# Mutating a nanobody against a glutaredoxin domain-containing protein

The target, a glutaredoxin domain-containing protein from Pseudomonadota: MPIKRQKNQTLKRQLQLIKYTIYSKKNCSYCDRAAALLDNMDMSFEIKKIDEDINLYKEMQEKAPLMKTLPVILKNNELIGGFHDLVTSLDS

The starting nanobody, numbered sequentially rather than by an antibody scheme: QVQLVESGGGLVRTGGSLRLSCAASGSILSIDVAKWYRQAPGLQREWIATIRIDEPPKYASSVEGRFTGSRENEETVYLYLNNLEPEDTAVYYCEVRLTGPRLSYWGQGTQVTVSS

A model of the two together, with the target as the first chain:
């Protein structure tokens, strides 16, 4: 495979297979800090507002039954934890 | 040289609306990413929105549903501020990244003041 060089930031994001999910709610500062961190690193992510959709709340509970706080963060649909767990995971 | 100008701030009553503008000039390259931040007196600057080409905008939880970002054209992005509250009072900043080189440009900010 040819080694891709720095050409286009948008194309690089589209070719990434890693996607994060942040379960959030209104006025959640650590949720916003998680989103800002991923955004600054040009990572692909989505935000699911559990206070606006009961189905998203149930989805979060199924994926993270032991977590009591937000954010709840998935990497490729696998639970990694909250904000500090995200920071730790990106240091490696 | 590239110049970035924010505008559209002002004084508005609670419940009001404003449209902020972020315009890049002095380059033939187009805006690839525009990010909006705000800073209230005595507080840390906070991220509030990111507008990327060919992707839906992202918003901070405090403004989602009330603020809408859009790309007007290759040189200009807007941030529509709706249902403003006194807590939205801040200097609003735009950071842009142009297509091609990894260069970011910041404006000097535009003041938004929301009175009760």
């Amino acid at each position: 495979m040819p080694i891709k060089r720095q050409k286009n930031q948008t194309l690089k994001r589209q070719l990434q297979l890693i996607k994060y999910t942040i379960y959030s709610k209104k006025n959640c500062s650590y949720c916003d800090r998680a989103a800002a961190l991923l955004d600054n690193m040009d990572m692909s992510f989505e935000i699911k507002k559990i206070d606006e959709d009961i189905n998203l709340y149930k989805e979060m509970q199924e994926k993270a039954p032991l977590m009591k706080t937000l954010p709840v963060i998935l990497k490729n649909n696998e639970l990694i934890g909250g904000f500090h767990d995200l920071v730790t995971s990106l240091d490696s | 040289q590239v110049q970035l100008v924010e505008s559209g701030g002002g004084l508005v009553r609670t419940g009001g609306s404003l449209r902020l503008s972020c315009a890049a000039s002095g380059s033939i390259l187009s805006i690839d990413v525009a990010k909006w931040y705000r800073q209230a007196p005595g507080l840390q600057r906070e991220w509030i929105a990111t507008i990327r080409i060919d992707e839906p905008p992202k918003y901070a939880s405090s403004v989602e549903g009330r603020f809408t970002g859009s790309r007007e054209n290759e040189e200009t992005v807007y941030l529509y501020l709706n249902n403003l509250e006194p807590e939205d009072t801040a200097v609003y900043y735009c950071e842009v990244r142009l297509t091609g080189p990894r260069l970011s440009y910041w404006g000097q900010g535009t003041q938004v003041t929301v009175s009760s």

Every structure and every gain or loss in binding described here is a computed prediction, unconfirmed by experiment.

## T50Y

The binder's Thr50, in CDR2, lies against target Asp39 and hydrogen-bonds to it. What happens when T50Y puts a tyrosine there?

The mutation is predicted to be deleterious relative to the parent, meaning the best design so far. The model cannot place the variant reliably, perhaps because the ring is too bulky for a spot that suits a small hydroxyl side chain.

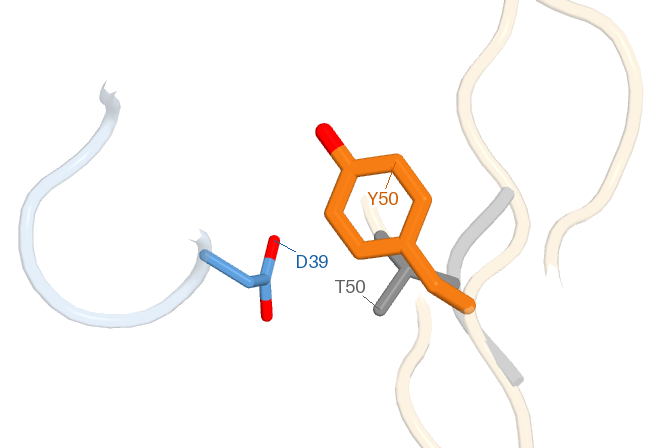
T50Y beside target Asp39, with the old side chain in gray, the new one in orange and target residues in blue. These views use one predicted model apiece and draw its polar contacts as dashes; the text follows the consensus of the predictions, so the two can differ.

## T99I

In the binder's CDR3, Thr99 has no lasting contact with the target. How does the more hydrophobic T99I fare?

It is less likely to bind, by the model, and its pose is uncertain. No lost contact explains this.

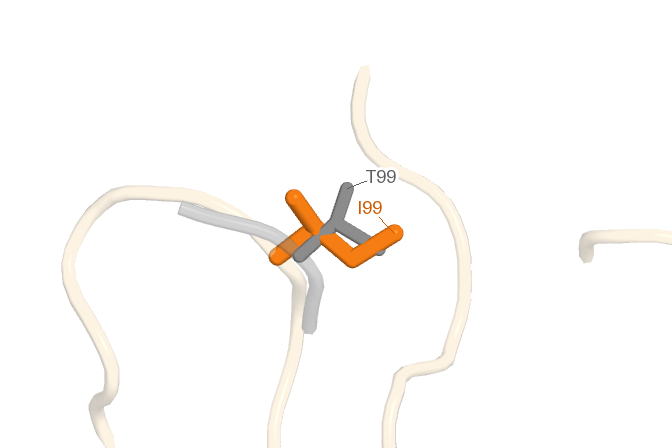
T99I laid onto the parent's pose, with no target residue close enough to draw.

## T50H

Can histidine, with its smaller polar ring, take over from binder Thr50 against target Asp39?

T50H is predicted to weaken binding, and no dependable pose emerges. Histidine can form hydrogen bonds, so its size or shape may be the difficulty.

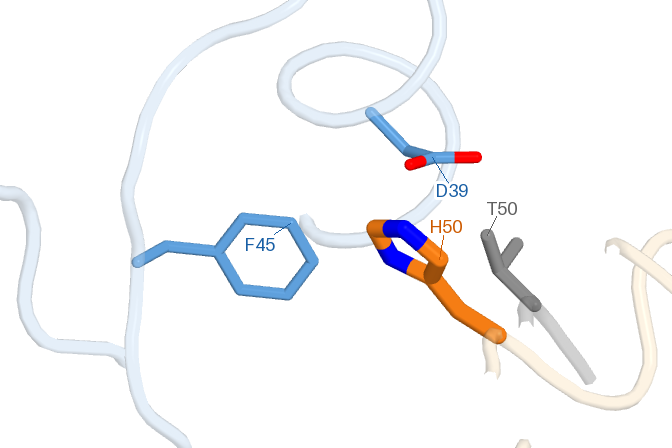
T50H with target Asp39 and Phe45.

## P101G

Pro101 stiffens the binder's CDR3 and makes no steady target contact. What does a flexible glycine do here?

P101G is predicted to be beneficial, and the variant becomes the parent. Gly101 makes no steady contact either, but the pose shifts. A freer loop may let the binder settle differently, though the contacts do not show this.

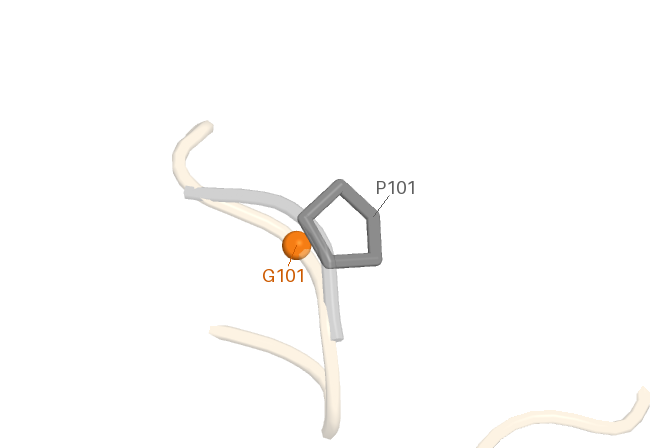
P101G, with the old binder laid onto the new pose and no target residue close enough to draw.

## K35R

The binder's Lys35, in CDR1, forms a salt bridge with target Asp39 and hydrogen-bonds to the Asp39 backbone and to Asn40. Does it matter if arginine supplies the charge?

K35R is predicted to strengthen binding greatly and joins P101G in the parent. Arg35 gives up the Asn40 bond but keeps both links to Asp39, rests against that residue and adds a salt bridge to target Asp42. Its longer reach and broad guanidinium group probably let it serve both carboxylates at once.

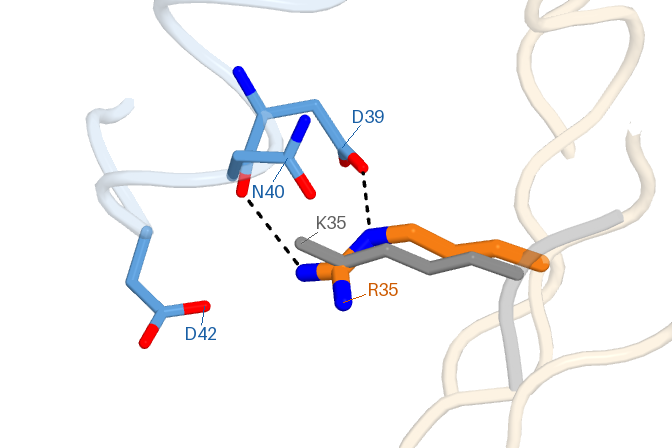
K35R with target Asp39, Asn40 and Asp42.

## S30T

Binder Ser30, in CDR1, only grazes target Lys4 and Gln6. What comes of adding a methyl group with S30T?

The mutation is predicted to be neutral, so the parent stays. Thr30 now leans on Gln6, but this contact near the target's N-terminus seems to be worth little.

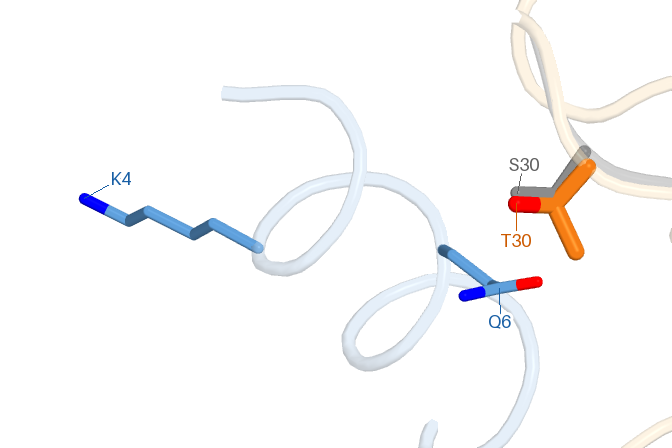
S30T with target Lys4 and Gln6.

## D54S/G100H

The binder's Asp54 (CDR2) brushes target Lys7 and Thr10, and its Gly100 (CDR3) brushes Gln9. What follows from serine at 54 and histidine at 100?

By the model, this variant is less likely to bind. The pose moves, and neither new residue holds a contact. Losing a negative charge near Lys7 or restricting the loop could each be responsible.

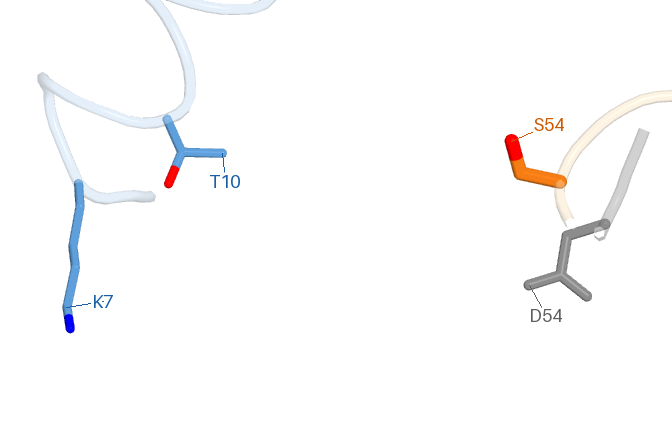
D54S with target Lys7 and Thr10.

## R97Y/T99F

In the parent's CDR3, Arg97 forms a salt bridge with target Asp42, and Thr99 now rests on target Gln6. How does the loop take an aromatic ring at each position?

The pair is predicted to be strongly deleterious, and the complex cannot be modelled with confidence. Tyrosine cannot replace the salt bridge, a plausible cause, though this trial does not separate the mutations.

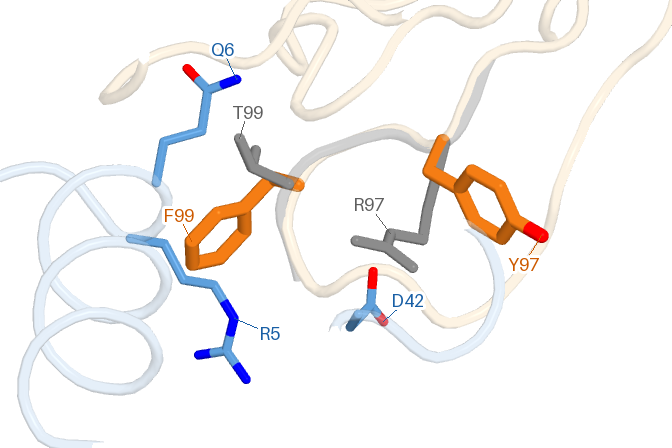
R97Y/T99F laid onto the parent's pose, with target Arg5, Gln6 and Asp42.

## D32E/T99I

Binder Asp32, in CDR1, makes glancing contact with target Gln9, while binder Thr99 lies against Gln6. What if the acid is lengthened and the threonine becomes isoleucine?

Predicted binding weakens sharply, and the model finds no reliable arrangement. T99I was unfavorable on its own earlier, but these light contacts explain neither the size of the loss nor each mutation's share.

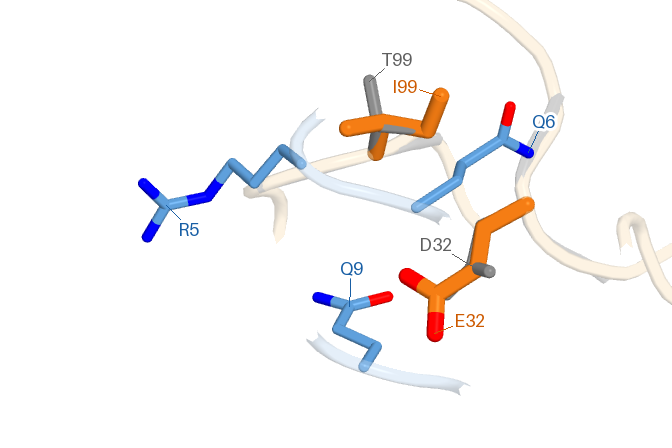
D32E/T99I laid onto the parent's pose, with target Arg5, Gln6 and Gln9.

## D54G/T99I

What if T99I, at the binder's contact with target Gln6, comes with a glycine replacing Asp54, which skims target Lys7 and Thr10?

This combination is predicted to weaken binding. Neither Gly54 nor Ile99 keeps a steady contact. Those lost touches may matter, but T99I could account for the result without D54G.

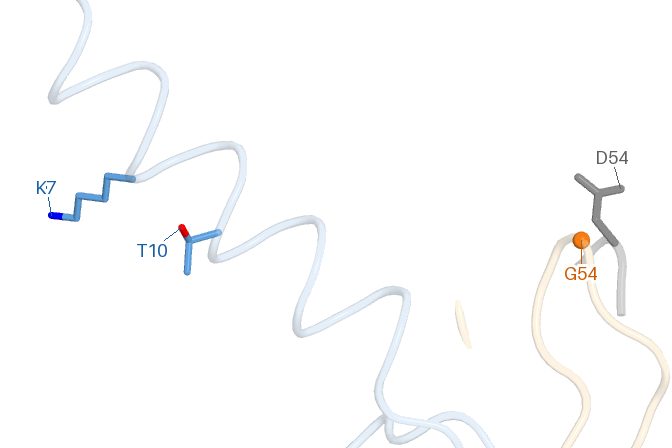
D54G with target Lys7 and Thr10.

## I31L/E55D

The binder's Ile31 (CDR1) has no stable target contact, whereas its Glu55 (CDR2) forms a salt bridge with target Arg13. What is the effect of leucine at 31 and a shorter acid at 55?

The prediction is neutral, and the parent is retained. Neither new residue engages the target, but binder Asp54 takes over the bridge to Arg13, and Arg35 gains contact with target Asn40. The neighboring acid seems to compensate.

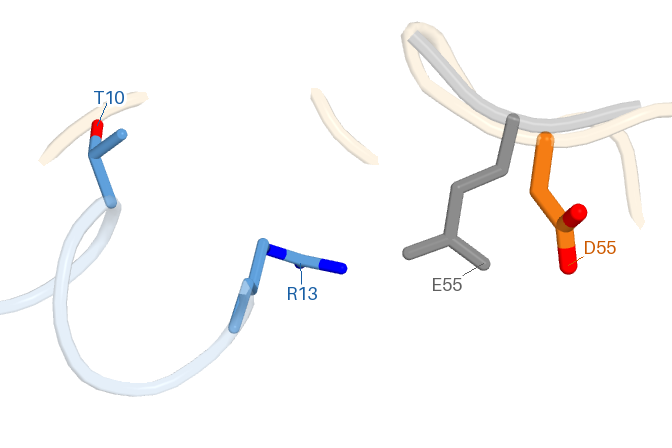
E55D with target Thr10 and Arg13.

## D32Q/T50H

Binder Asp32 is just within reach of target Gln9, and binder Thr50 hydrogen-bonds to Asp39 while nestling against it. How do glutamine and histidine do in their places?

The variant is far less likely to bind, by the model. Gln32 has no steady contact, yet His50 keeps the Asp39 interactions and also meets target Phe45, while binder Trp47 gains a hydrogen bond to Asp39. The contacts do not explain the loss. T50H was already unfavorable alone, so the added contacts may reflect a crowded fit.

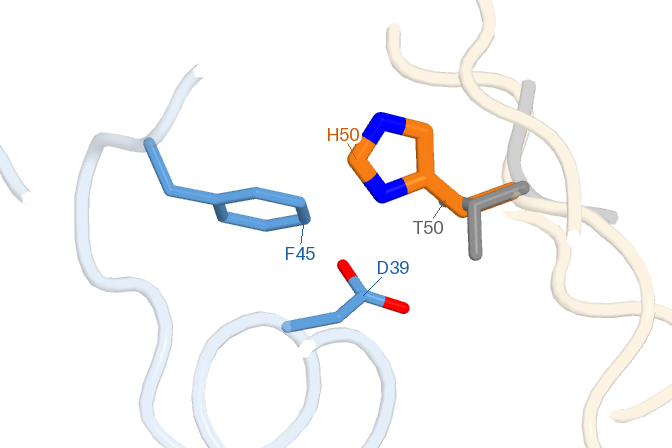
T50H with target Asp39 and Phe45.

## E95I/T99L

In the binder's CDR3, Glu95 makes marginal contact with target Asn40, and Thr99 sits against Gln6. What happens when both turn hydrophobic?

Together they are predicted to be neutral and are not carried forward. Ile95 has no steady contact, and Leu99 grazes target Gln6, Asn8 and Thr10. Binder Asp32 gains a hydrogen bond to Thr10, while Asp54 meets Thr10 and pairs with Arg13. These gains may offset the losses, and position 99 can evidently be hydrophobic in this combination.

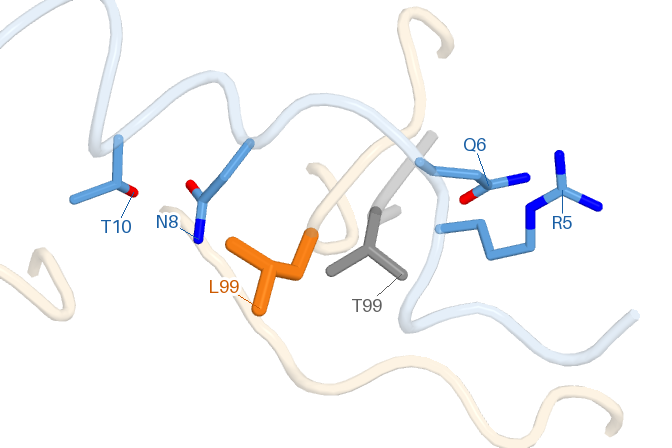
T99L with target Arg5, Gln6, Asn8 and Thr10.

## R97Y

What does R97Y do alone, at the binder's salt bridge with target Asp42?

It is predicted to weaken binding severely. The pose shifts, and Tyr97 merely brushes target Lys7. This mutation is enough to account for the R97Y/T99F result, and it suggests that the positive charge facing Asp42 helps anchor the binder.

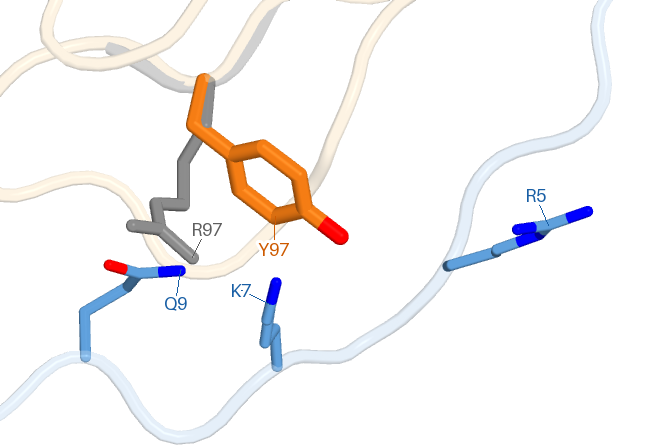
R97Y, with the old binder laid onto the new pose, near target Arg5, Lys7 and Gln9.

## S30G/R35L

Binder Ser30 lightly touches target Lys4 and Gln6, while Arg35 bridges Asp39 and Asp42 and bonds to the Asp39 backbone. What results from glycine at 30 and leucine at 35?

The pair is predicted to be highly deleterious, leaving no trustworthy pose. Leucine offers the aspartates neither charge nor side-chain hydrogen bonds, which makes R35L the likelier cause, although it is not tested alone.

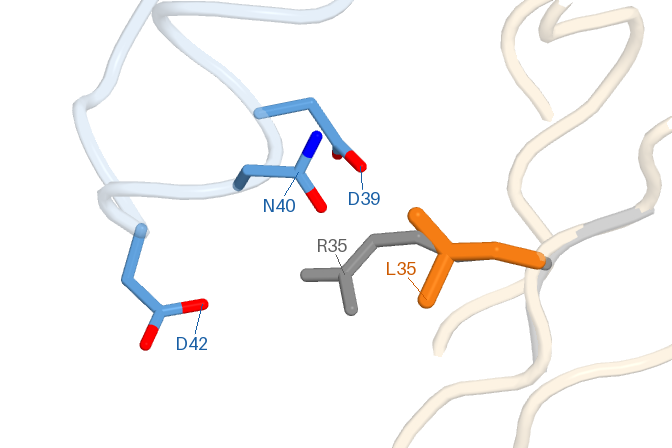
R35L laid onto the parent's pose, with target Asp39, Asn40 and Asp42.

## S30T/I53R

The binder's Ile53, in CDR2, hydrogen-bonds through its backbone to target Thr10. What if it becomes arginine while Ser30, at the fringe of target Lys4 and Gln6, becomes threonine?

The variant is more likely to bind, by the model, and both mutations enter the parent. Neither Thr30 nor Arg53 touches the target steadily, so the contacts leave the gain unexplained. S30T alone was neutral on the same parent, which points to I53R, by itself or in concert with Thr30.

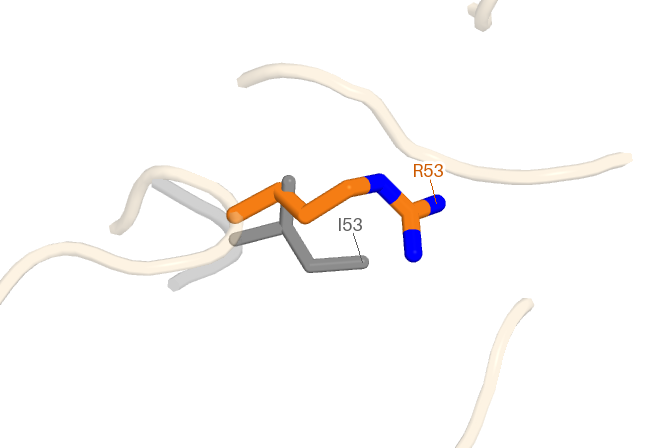
I53R, with the old binder laid onto the new pose and no target residue close enough to draw.

## T99I

In the new parent, binder Thr99 again lacks a steady target contact. How does isoleucine fare in this setting?

T99I is once more predicted to be deleterious. Ile99 makes no lasting contact either, so the cause may lie in the shape of the loop.

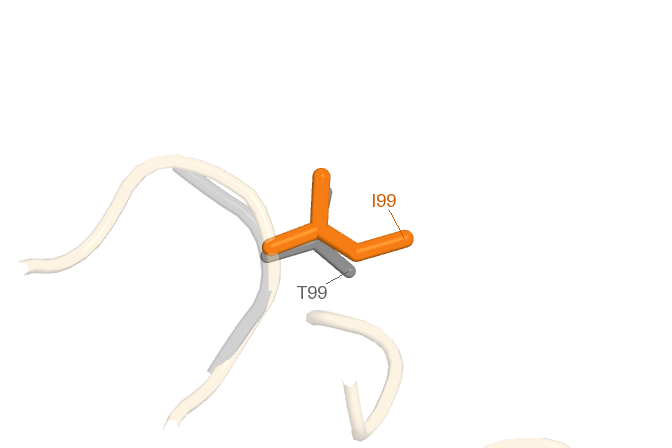
T99I, with the old binder laid onto the new pose and no target residue close enough to draw.

## R53L/L103E

Neither Arg53 (CDR2) nor Leu103 (CDR3) of the binder holds a contact with the target. What happens with leucine at 53 and glutamate at 103?

Binding is predicted to weaken, so the parent stands. The new residues also make no steady contact. A more negative binder may suit the target's acidic patch less well, but neither mutation is isolated.

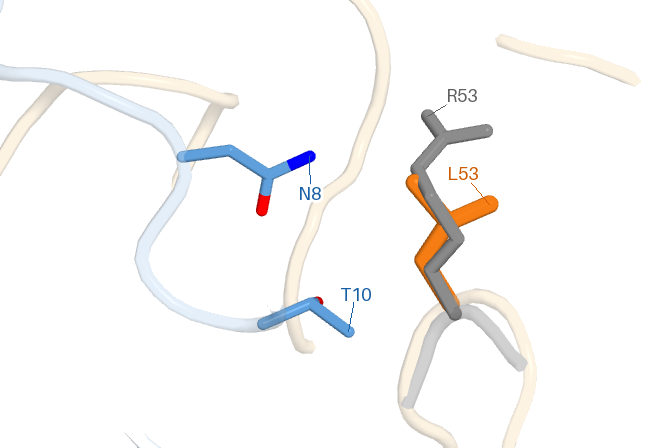
R53L, with the old binder laid onto the new pose, near target Asn8 and Thr10.

## What does this target want from a binder?

The best design carries S30T/K35R/I53R/P101G. It has a confidently modelled interface and is predicted to be far more likely to bind than the starting nanobody.

Its sequence: QVQLVESGGGLVRTGGSLRLSCAASGSILTIDVARWYRQAPGLQREWIATIRRDEPPKYASSVEGRFTGSRENEETVYLYLNNLEPEDTAVYYCEVRLTGGRLSYWGQGTQVTVSS

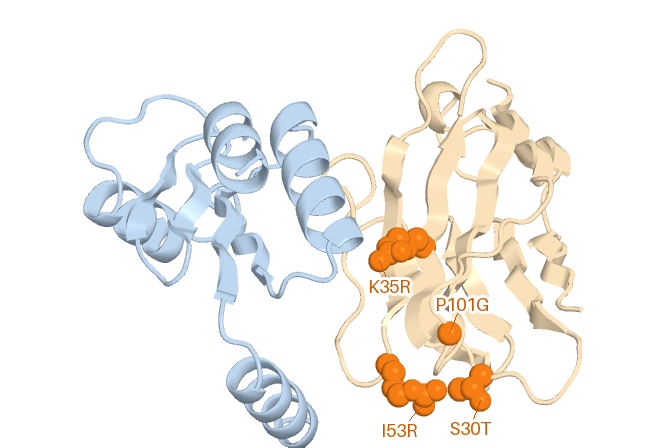
The final complex, with the target in pale blue, the binder in pale orange and the side chains that differ from the start as orange spheres.

Above all, the predictions favor positive charge facing target Asp39 and Asp42. Binder Arg35 and Arg52 each form salt bridges with both, and Arg97 also pairs with Asp42. Arginine is preferred to lysine at 35, and position 50 favors a small threonine that hydrogen-bonds to Asp39.

The surrounding contacts are modelled but never varied. Binder Tyr37 hydrogen-bonds to target Asn40, Trp47 covers Ala35 and Ala36, and Lys58 lies along Phe45 and bonds to its backbone. Binder Ala60 and Ser61 meet target Asp32, with Ser61 also engaging Lys26 through Cys28, and binder Glu64 pairs with target Lys49.

Away from the contacts, the predictions favor Gly101 and, alongside Thr30, Arg53, for reasons that remain unclear. They disfavor tyrosine or histidine at 50, isoleucine at 99, tyrosine at 97 and, probably, leucine at 35. New contacts with the target's N-terminal stretch bring no predicted gain.